Biochemist: The target is a HEAT repeat domain-containing protein from Chryseobacterium: MEYKNYNYKNKSEVIKMLENNQNVIEVIIGAINGIDDQKWLEEICIEYILDEDFGIARTAIYGIGDIARIYNNLMNKKIIQDRFNQVKNEKLKFVIQEVNEDLDIFLK

The starting binder is a nanobody: QLQLVESGGGLVQAGGSMRLSCAASGTLSKYIMGWHRQAPGKQRELVAKIFIGSAEYDDSVKGRFTISRDNTKNTVYLQMNSLKVEDTAVYYCAARKTSGGEWSYWGQGTQVTVSS

Folding the sequences together gives this model.
Amino acid sequence: MEYKNYNYKNKSEVIKMLENNQNVIEVIIGAINGIDDQKWLEEICIEYILDEDFGIARTAIYGIGDIARIYNNLMNKKIIQDRFNQVKNEKLKFVIQEVNEDLDIFLK
Amino acid sequence: QLQLVESGGGLVQAGGSMRLSCAASGTLSKYIMGWHRQAPGKQRELVAKIFIGSAEYDDSVKGRFTISRDNTKNTVYLQMNSLKVEDTAVYYCAARKTSGGEWSYWGQGTQVTVSS
């Protein structure tokens, strides 16, 4: 397992990499770590919740939990839950359950 | 195949406002969405594009036009304020995937006519 420190500071770089479908998992993680714009970060994660790649979708779902922990809030709760409800993969449903439990803690 | 249908065009007085809508037949996830326009005798030009929460605009419309996206309704909007006669054109909604290439999906266009 390769251990990397993902930290992106520039929205334009993040968008460029995502537009080119390059290193999507690392870019999502790095954006959350490096960019302080909650609404924008939520919109990135929302884009990938229903991705066909398991690793990408899982990263987006955990990303929602990370954002809620960082900001003690979620701006796009309804859209996020609508997307979570559309997930069919059983392993991703367990991820969603775990994140929803975390949201109950962080969104007080 | 993603299908795009524009609506909201018509006749408007200079200085007025108009909102165009582009309804998609499916999810907009992972698409770059754009509004293009083509005035008579001119080439089609990109007016605005949006990917996720990031919008970009042609200089001629900055501050007057706003592109937005509603993923719940699979719809893209172009709010046009302070309209000028020069904005008269057929406006097209278009989409492309994040991985390269030209604009792959186009709507039929909606006419916007700005009268003085």

Where is the site?

Structural biologist: On a mostly helical target surface, where acidic E19, E43, E47 and D51 lie among I15, L18, W40, I44, L50 and R83. The starting nanobody has no reliable placement there. Numbering is sequential along each chain, with no antibody scheme. All structures here are computed, so every binding effect is a prediction.

Biochemist: Trial 1 is G53S, in the binder's CDR2. Is it an improvement or a regression?

Structural biologist: A large predicted improvement. The binder now has a defined pose, with S53 hydrogen-bonding to target E43. Serine adds a hydroxyl and may also steady the loop. This becomes the template, the best design so far, on which further replacements are made.

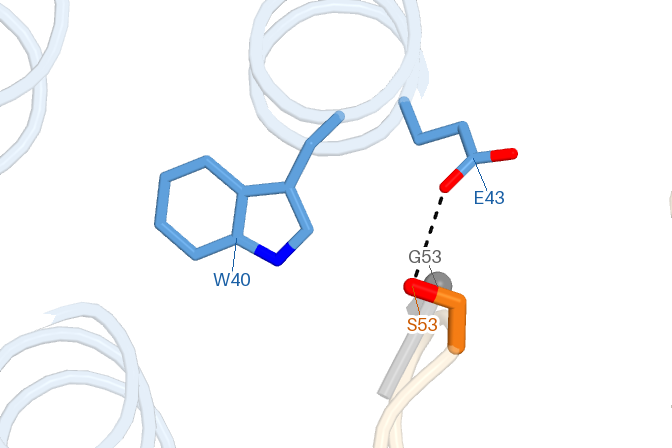
G53S beside target W40 and E43, with the old side chain gray, the new orange and target residues blue. Here and below, any dashes link polar atoms that lie close in one sampled model; the text follows the consensus of the predictions, so the two can differ.

Biochemist: Is trial 2, I52K in CDR2, predicted to improve on the template?

Structural biologist: No, it is a large step backward. Binder I52 rests against target E43, I44 and E47; with lysine, no dependable pose emerges. Despite the surrounding acids, this spot seems to need nonpolar packing.

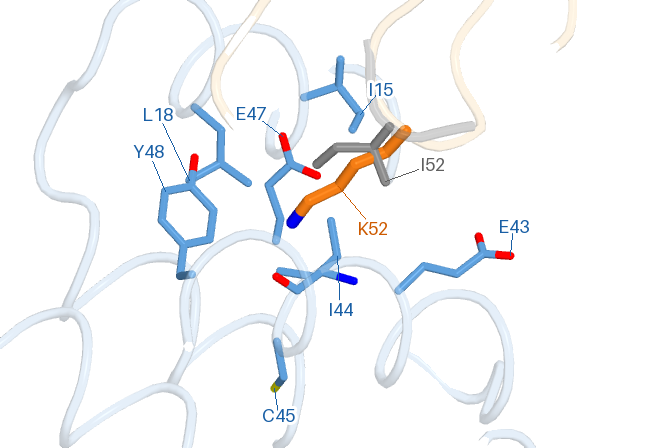
I52K overlaid on the template's pose, near target E43, I44 and E47.

Biochemist: Does binding rise in trial 3, with Y31E in CDR1?

Structural biologist: Yes, predicted binding rises, and E31 joins the template. Tyrosine makes no lasting contact, whereas E31 hydrogen-bonds through its backbone to target E47. Binder T27 also gains packing against target L50 and R83 and a hydrogen bond to Q86, suggesting a better-seated loop.

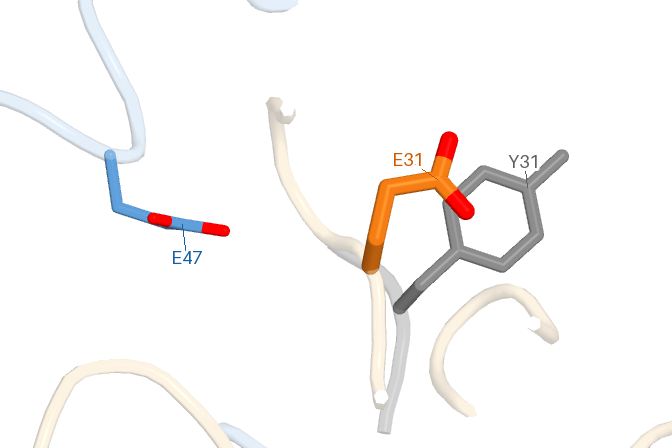
Y31E beside target E47.

Biochemist: Does trial 4, L28I in CDR1, retain, exceed or fall short of the template's binding?

Structural biologist: It falls far short in the prediction. The backbone hydrogen bond from L28 to target R83 disappears, along with binder T27's contacts, and new contacts with target E47 do not compensate. Isoleucine branches nearer the backbone, which may reshape the loop.

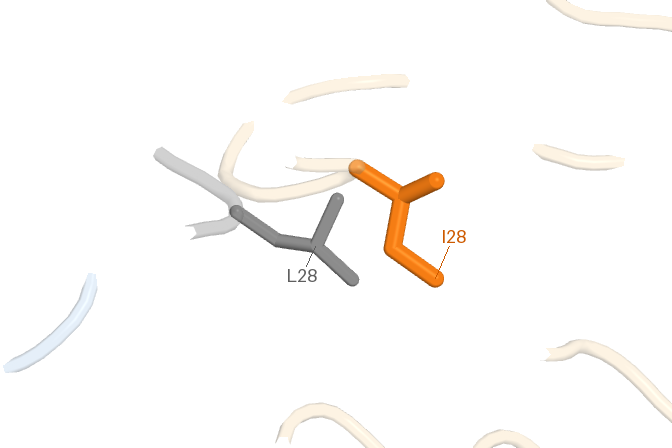
L28I, with no target residue near enough to draw.

Biochemist: In trial 5, does the binder attach better after F51W in CDR2?

Structural biologist: No, it is predicted to attach far less well. Phenylalanine lies against target L18 and E19; tryptophan also reaches I15, E47 and Y48. But binder E31 loses its backbone bond, so the larger ring may displace CDR1.

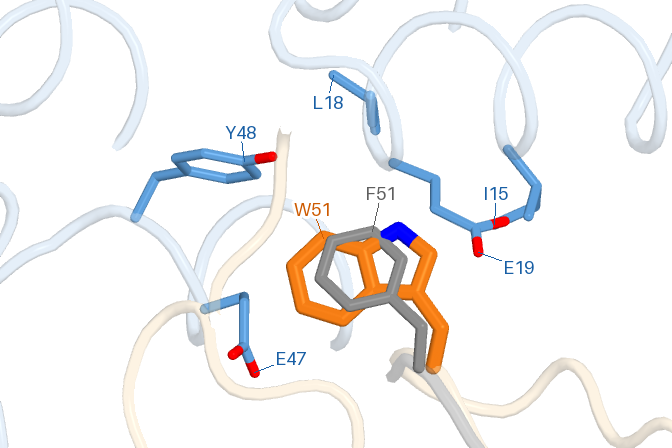
F51W among target I15, L18, E19, E47 and Y48.

Biochemist: Would trial 6, S29R in CDR1, strengthen the grip?

Structural biologist: No, the modelled grip weakens greatly. Serine hydrogen-bonds to target E47's backbone. Arginine instead bonds to target L50's backbone and forms a salt bridge with E52, while binder L28 loses its bond. A long side chain apparently cannot substitute for serine's close fit.

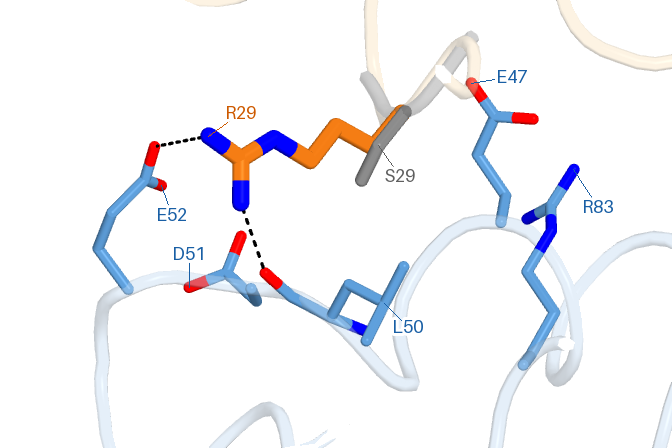
S29R near target E47, L50 and E52.

Biochemist: Trial 7 combines L28F in CDR1 with S53D and S54Y in CDR2. Improvement or regression?

Structural biologist: A predicted regression. F28 only grazes target E47 and R83, losing the backbone bond. D53 bonds to target W40 instead of E43, whose negative charge now lies close to its own. Y54, like serine, touches target I15. Either the lost bonds or repulsion could be responsible.

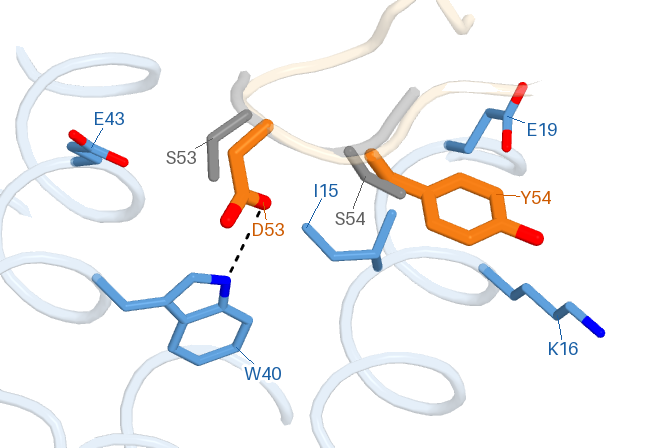
S53D and S54Y near target I15, W40 and E43.

Biochemist: Is trial 8, S29F, expected to improve on the template?

Structural biologist: No, it is a step backward. The ring leans on target L50, but binder positions 29 and 31 both lose their hydrogen bonds to target E47. Hydrophobic contact seems a poor exchange here.

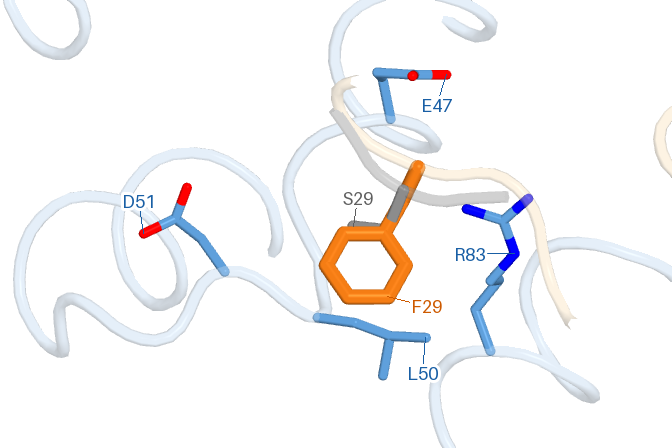
S29F near target E47 and L50.

Biochemist: Does binding rise after L28Q, in trial 9?

Structural biologist: No, computed binding falls. The backbone bond to target R83 goes, binder T27 disengages, and binder E31 sits near the like-charged target E47. As with isoleucine, this suggests that leucine helps position the loop.

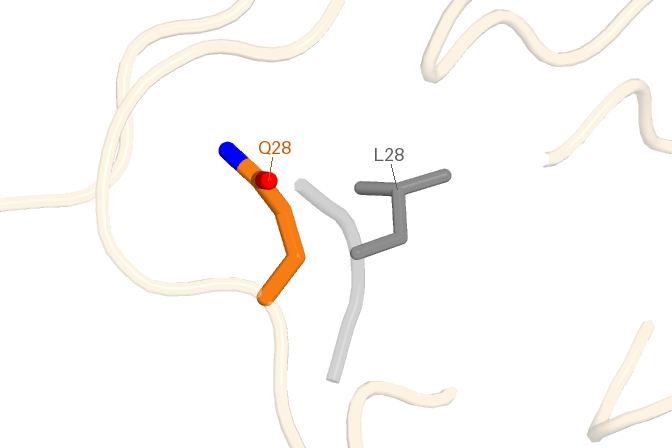
L28Q, with no target residue within drawing range.

Biochemist: Trial 10 combines S29Y, K49R in CDR2 and S99Y in CDR3. Does it retain, exceed or fall short of the template's binding?

Structural biologist: It is predicted to fall far short. R49 preserves the salt bridge to target E19, but Y99 loses its backbone bond to that residue. Y29 trades its hydrogen bond for packing against target E47 and L50, and binder E31's bond goes too. No single replacement can be blamed.

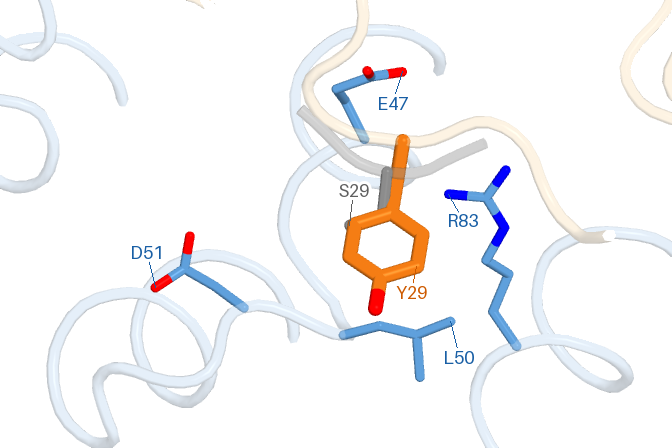
S29Y near target E47 and L50.

Biochemist: In trial 11, does the binder attach better with S29K, F51I and, in CDR3, T98S?

Structural biologist: No, modelled attachment is far poorer. The original residues contact target E47, L18 and E19, but this variant cannot be placed reliably, so contacts cannot reveal which replacement matters most.

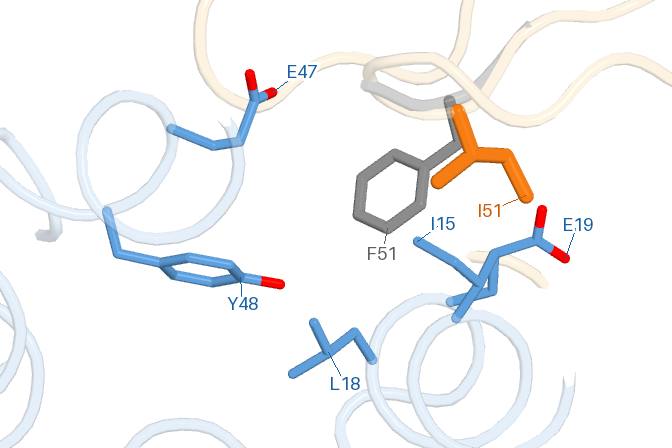
F51I overlaid on the template's pose, near target L18, E19 and E47.

Biochemist: Would T98I, trial 12, strengthen the grip?

Structural biologist: No, the predicted grip weakens. Isoleucine keeps threonine's contact with target E19 and adds N21, but binder K49's salt bridge and E31's backbone bond vanish. The extra bulk may shift the binder.

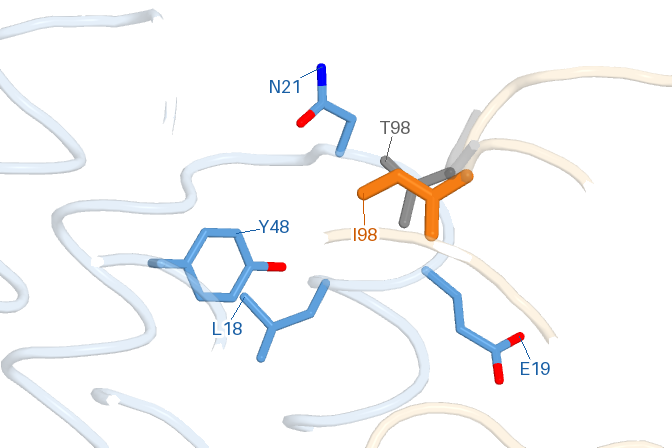
T98I near target L18, E19 and N21.

Biochemist: Is trial 13, S99H, an improvement or a regression?

Structural biologist: A computed regression. Histidine meets target N21 but gives up the backbone-to-backbone hydrogen bond with E19, and binder E31's bond is lost again. A large side chain probably keeps the backbones apart.

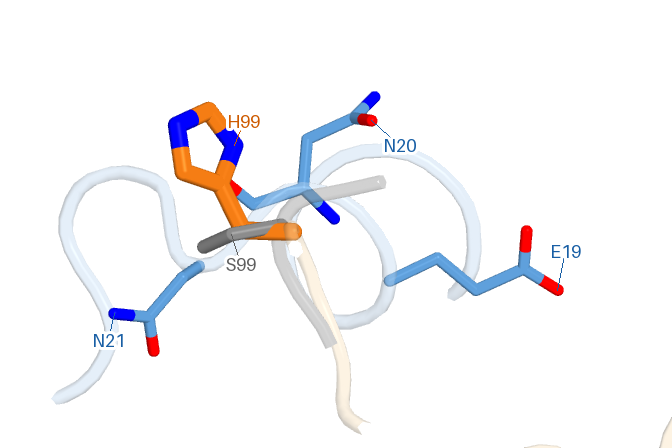
S99H beside target E19, N20 and N21.

Biochemist: Trial 14 joins S29Y and I32T in CDR1 with S54F. Is it predicted to improve on the template?

Structural biologist: No, it is a large step backward. T32 turns a glancing contact with target E19 into a hydrogen bond, and F54 extends from target I15 to W40 and I44. However, Y29 leaves target E47 for L50 and D51, and binder T27 loses its contacts. Disturbance of CDR1 is plausible, though the effects are entangled.

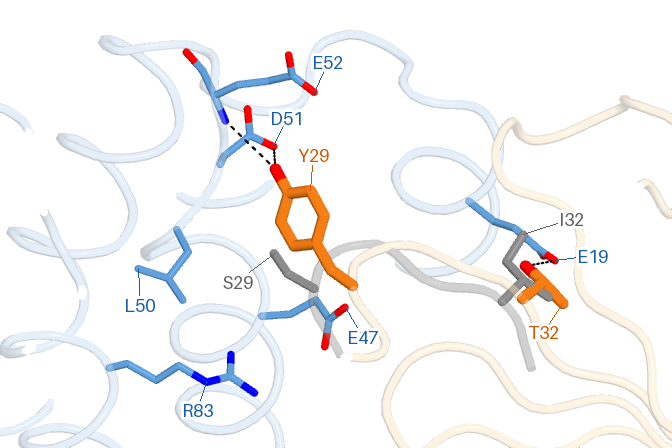
S29Y and I32T near target E19, E47, L50 and D51.

Biochemist: Does binding rise with S29N, in trial 15?

Structural biologist: No, it is expected to fall. Asparagine touches target L50 instead of bonding to E47's backbone. Polarity alone seems insufficient without serine's size and geometry.

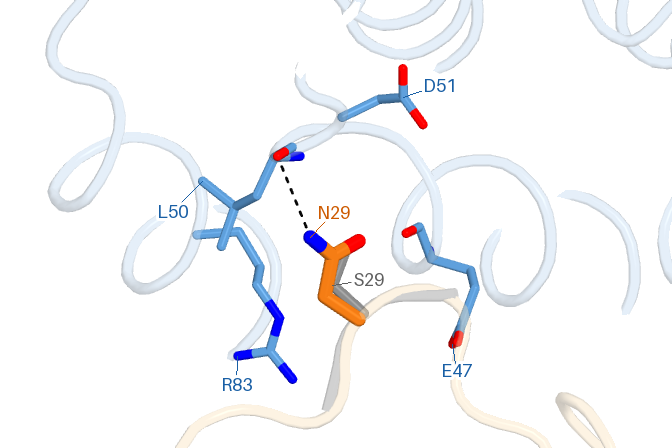
S29N near target E47 and L50.

Biochemist: Does trial 16, S99G, retain, exceed or fall short of the template's binding?

Structural biologist: It exceeds it in the prediction and becomes the template. Glycine keeps the backbone bond with target E19, while binder F51 gains contact with target E47 and binder T98 bonds to target N21. Removing the side chain may let the loop settle more comfortably.

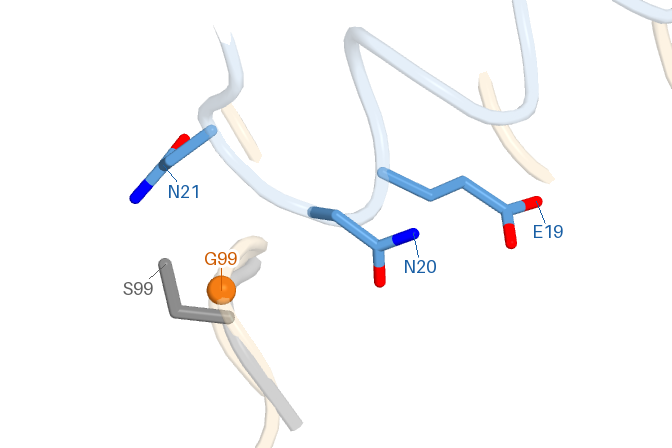
S99G beside target E19, N20 and N21.

Biochemist: In trial 17, does the binder attach better with S53M plus G100A and G101N in CDR3?

Structural biologist: Yes, it is predicted to attach better, and all three are kept. M53 exchanges serine's hydrogen bond for packing against target W40, E43 and I44. A100 loses a faint contact with target E19, and position 101 still makes no steady contact. Binder T72 now meets target I79, and binder T98 meets target L18 while losing its N21 bond. Methionine's nonpolar reach is a plausible cause, but it is not isolated.

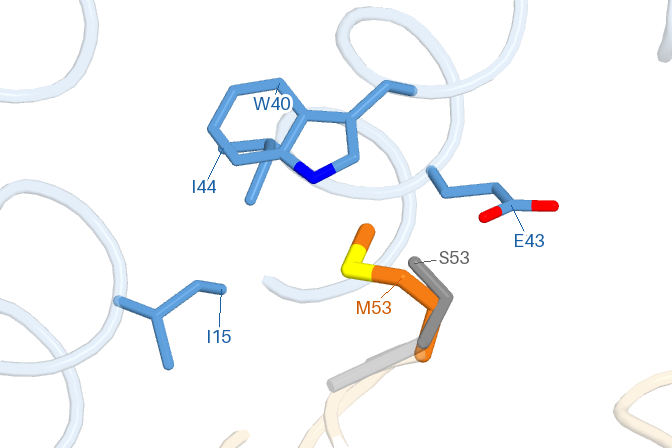
S53M near target W40, E43 and I44.

Biochemist: Which design ranks best overall?

Structural biologist: That one, carrying Y31E, G53M, S99G, G100A and G101N, and predicted to bind far better than the start: QLQLVESGGGLVQAGGSMRLSCAASGTLSKEIMGWHRQAPGKQRELVAKIFIMSAEYDDSVKGRFTISRDNTKNTVYLQMNSLKVEDTAVYYCAARKTGANEWSYWGQGTQVTVSS

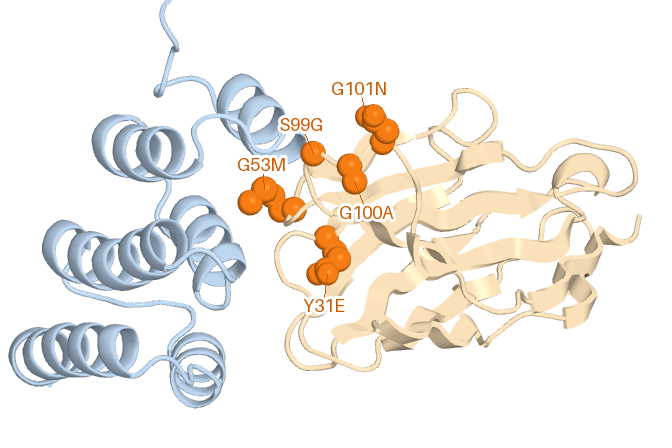
The final complex, with the target pale blue, the binder pale orange and side chains differing from the start as orange spheres.

Biochemist: What does this target want from a binder?

Structural biologist: The predictions favor a precisely seated CDR1. Binder T27 and L28 hold the target's L50, R83 and Q86 region, a small serine at 29 and the backbones of K30 and E31 bond to target E47, and K30 also pairs with target D51.

In CDR2, they favor fitted hydrophobic side chains: phenylalanine at 51, isoleucine at 52 and probably methionine at 53. Binder K49 and framework R69 supply salt bridges to target E19 and E47, respectively. In CDR3, they favor threonine at 98 and glycine at 99, against target E19.

They disfavor changing L28, enlarging positions 29, 51, 98 or 99, and putting lysine at 52. Extra contacts seldom help predicted binding when they cost the hydrogen bonds that seat the loops.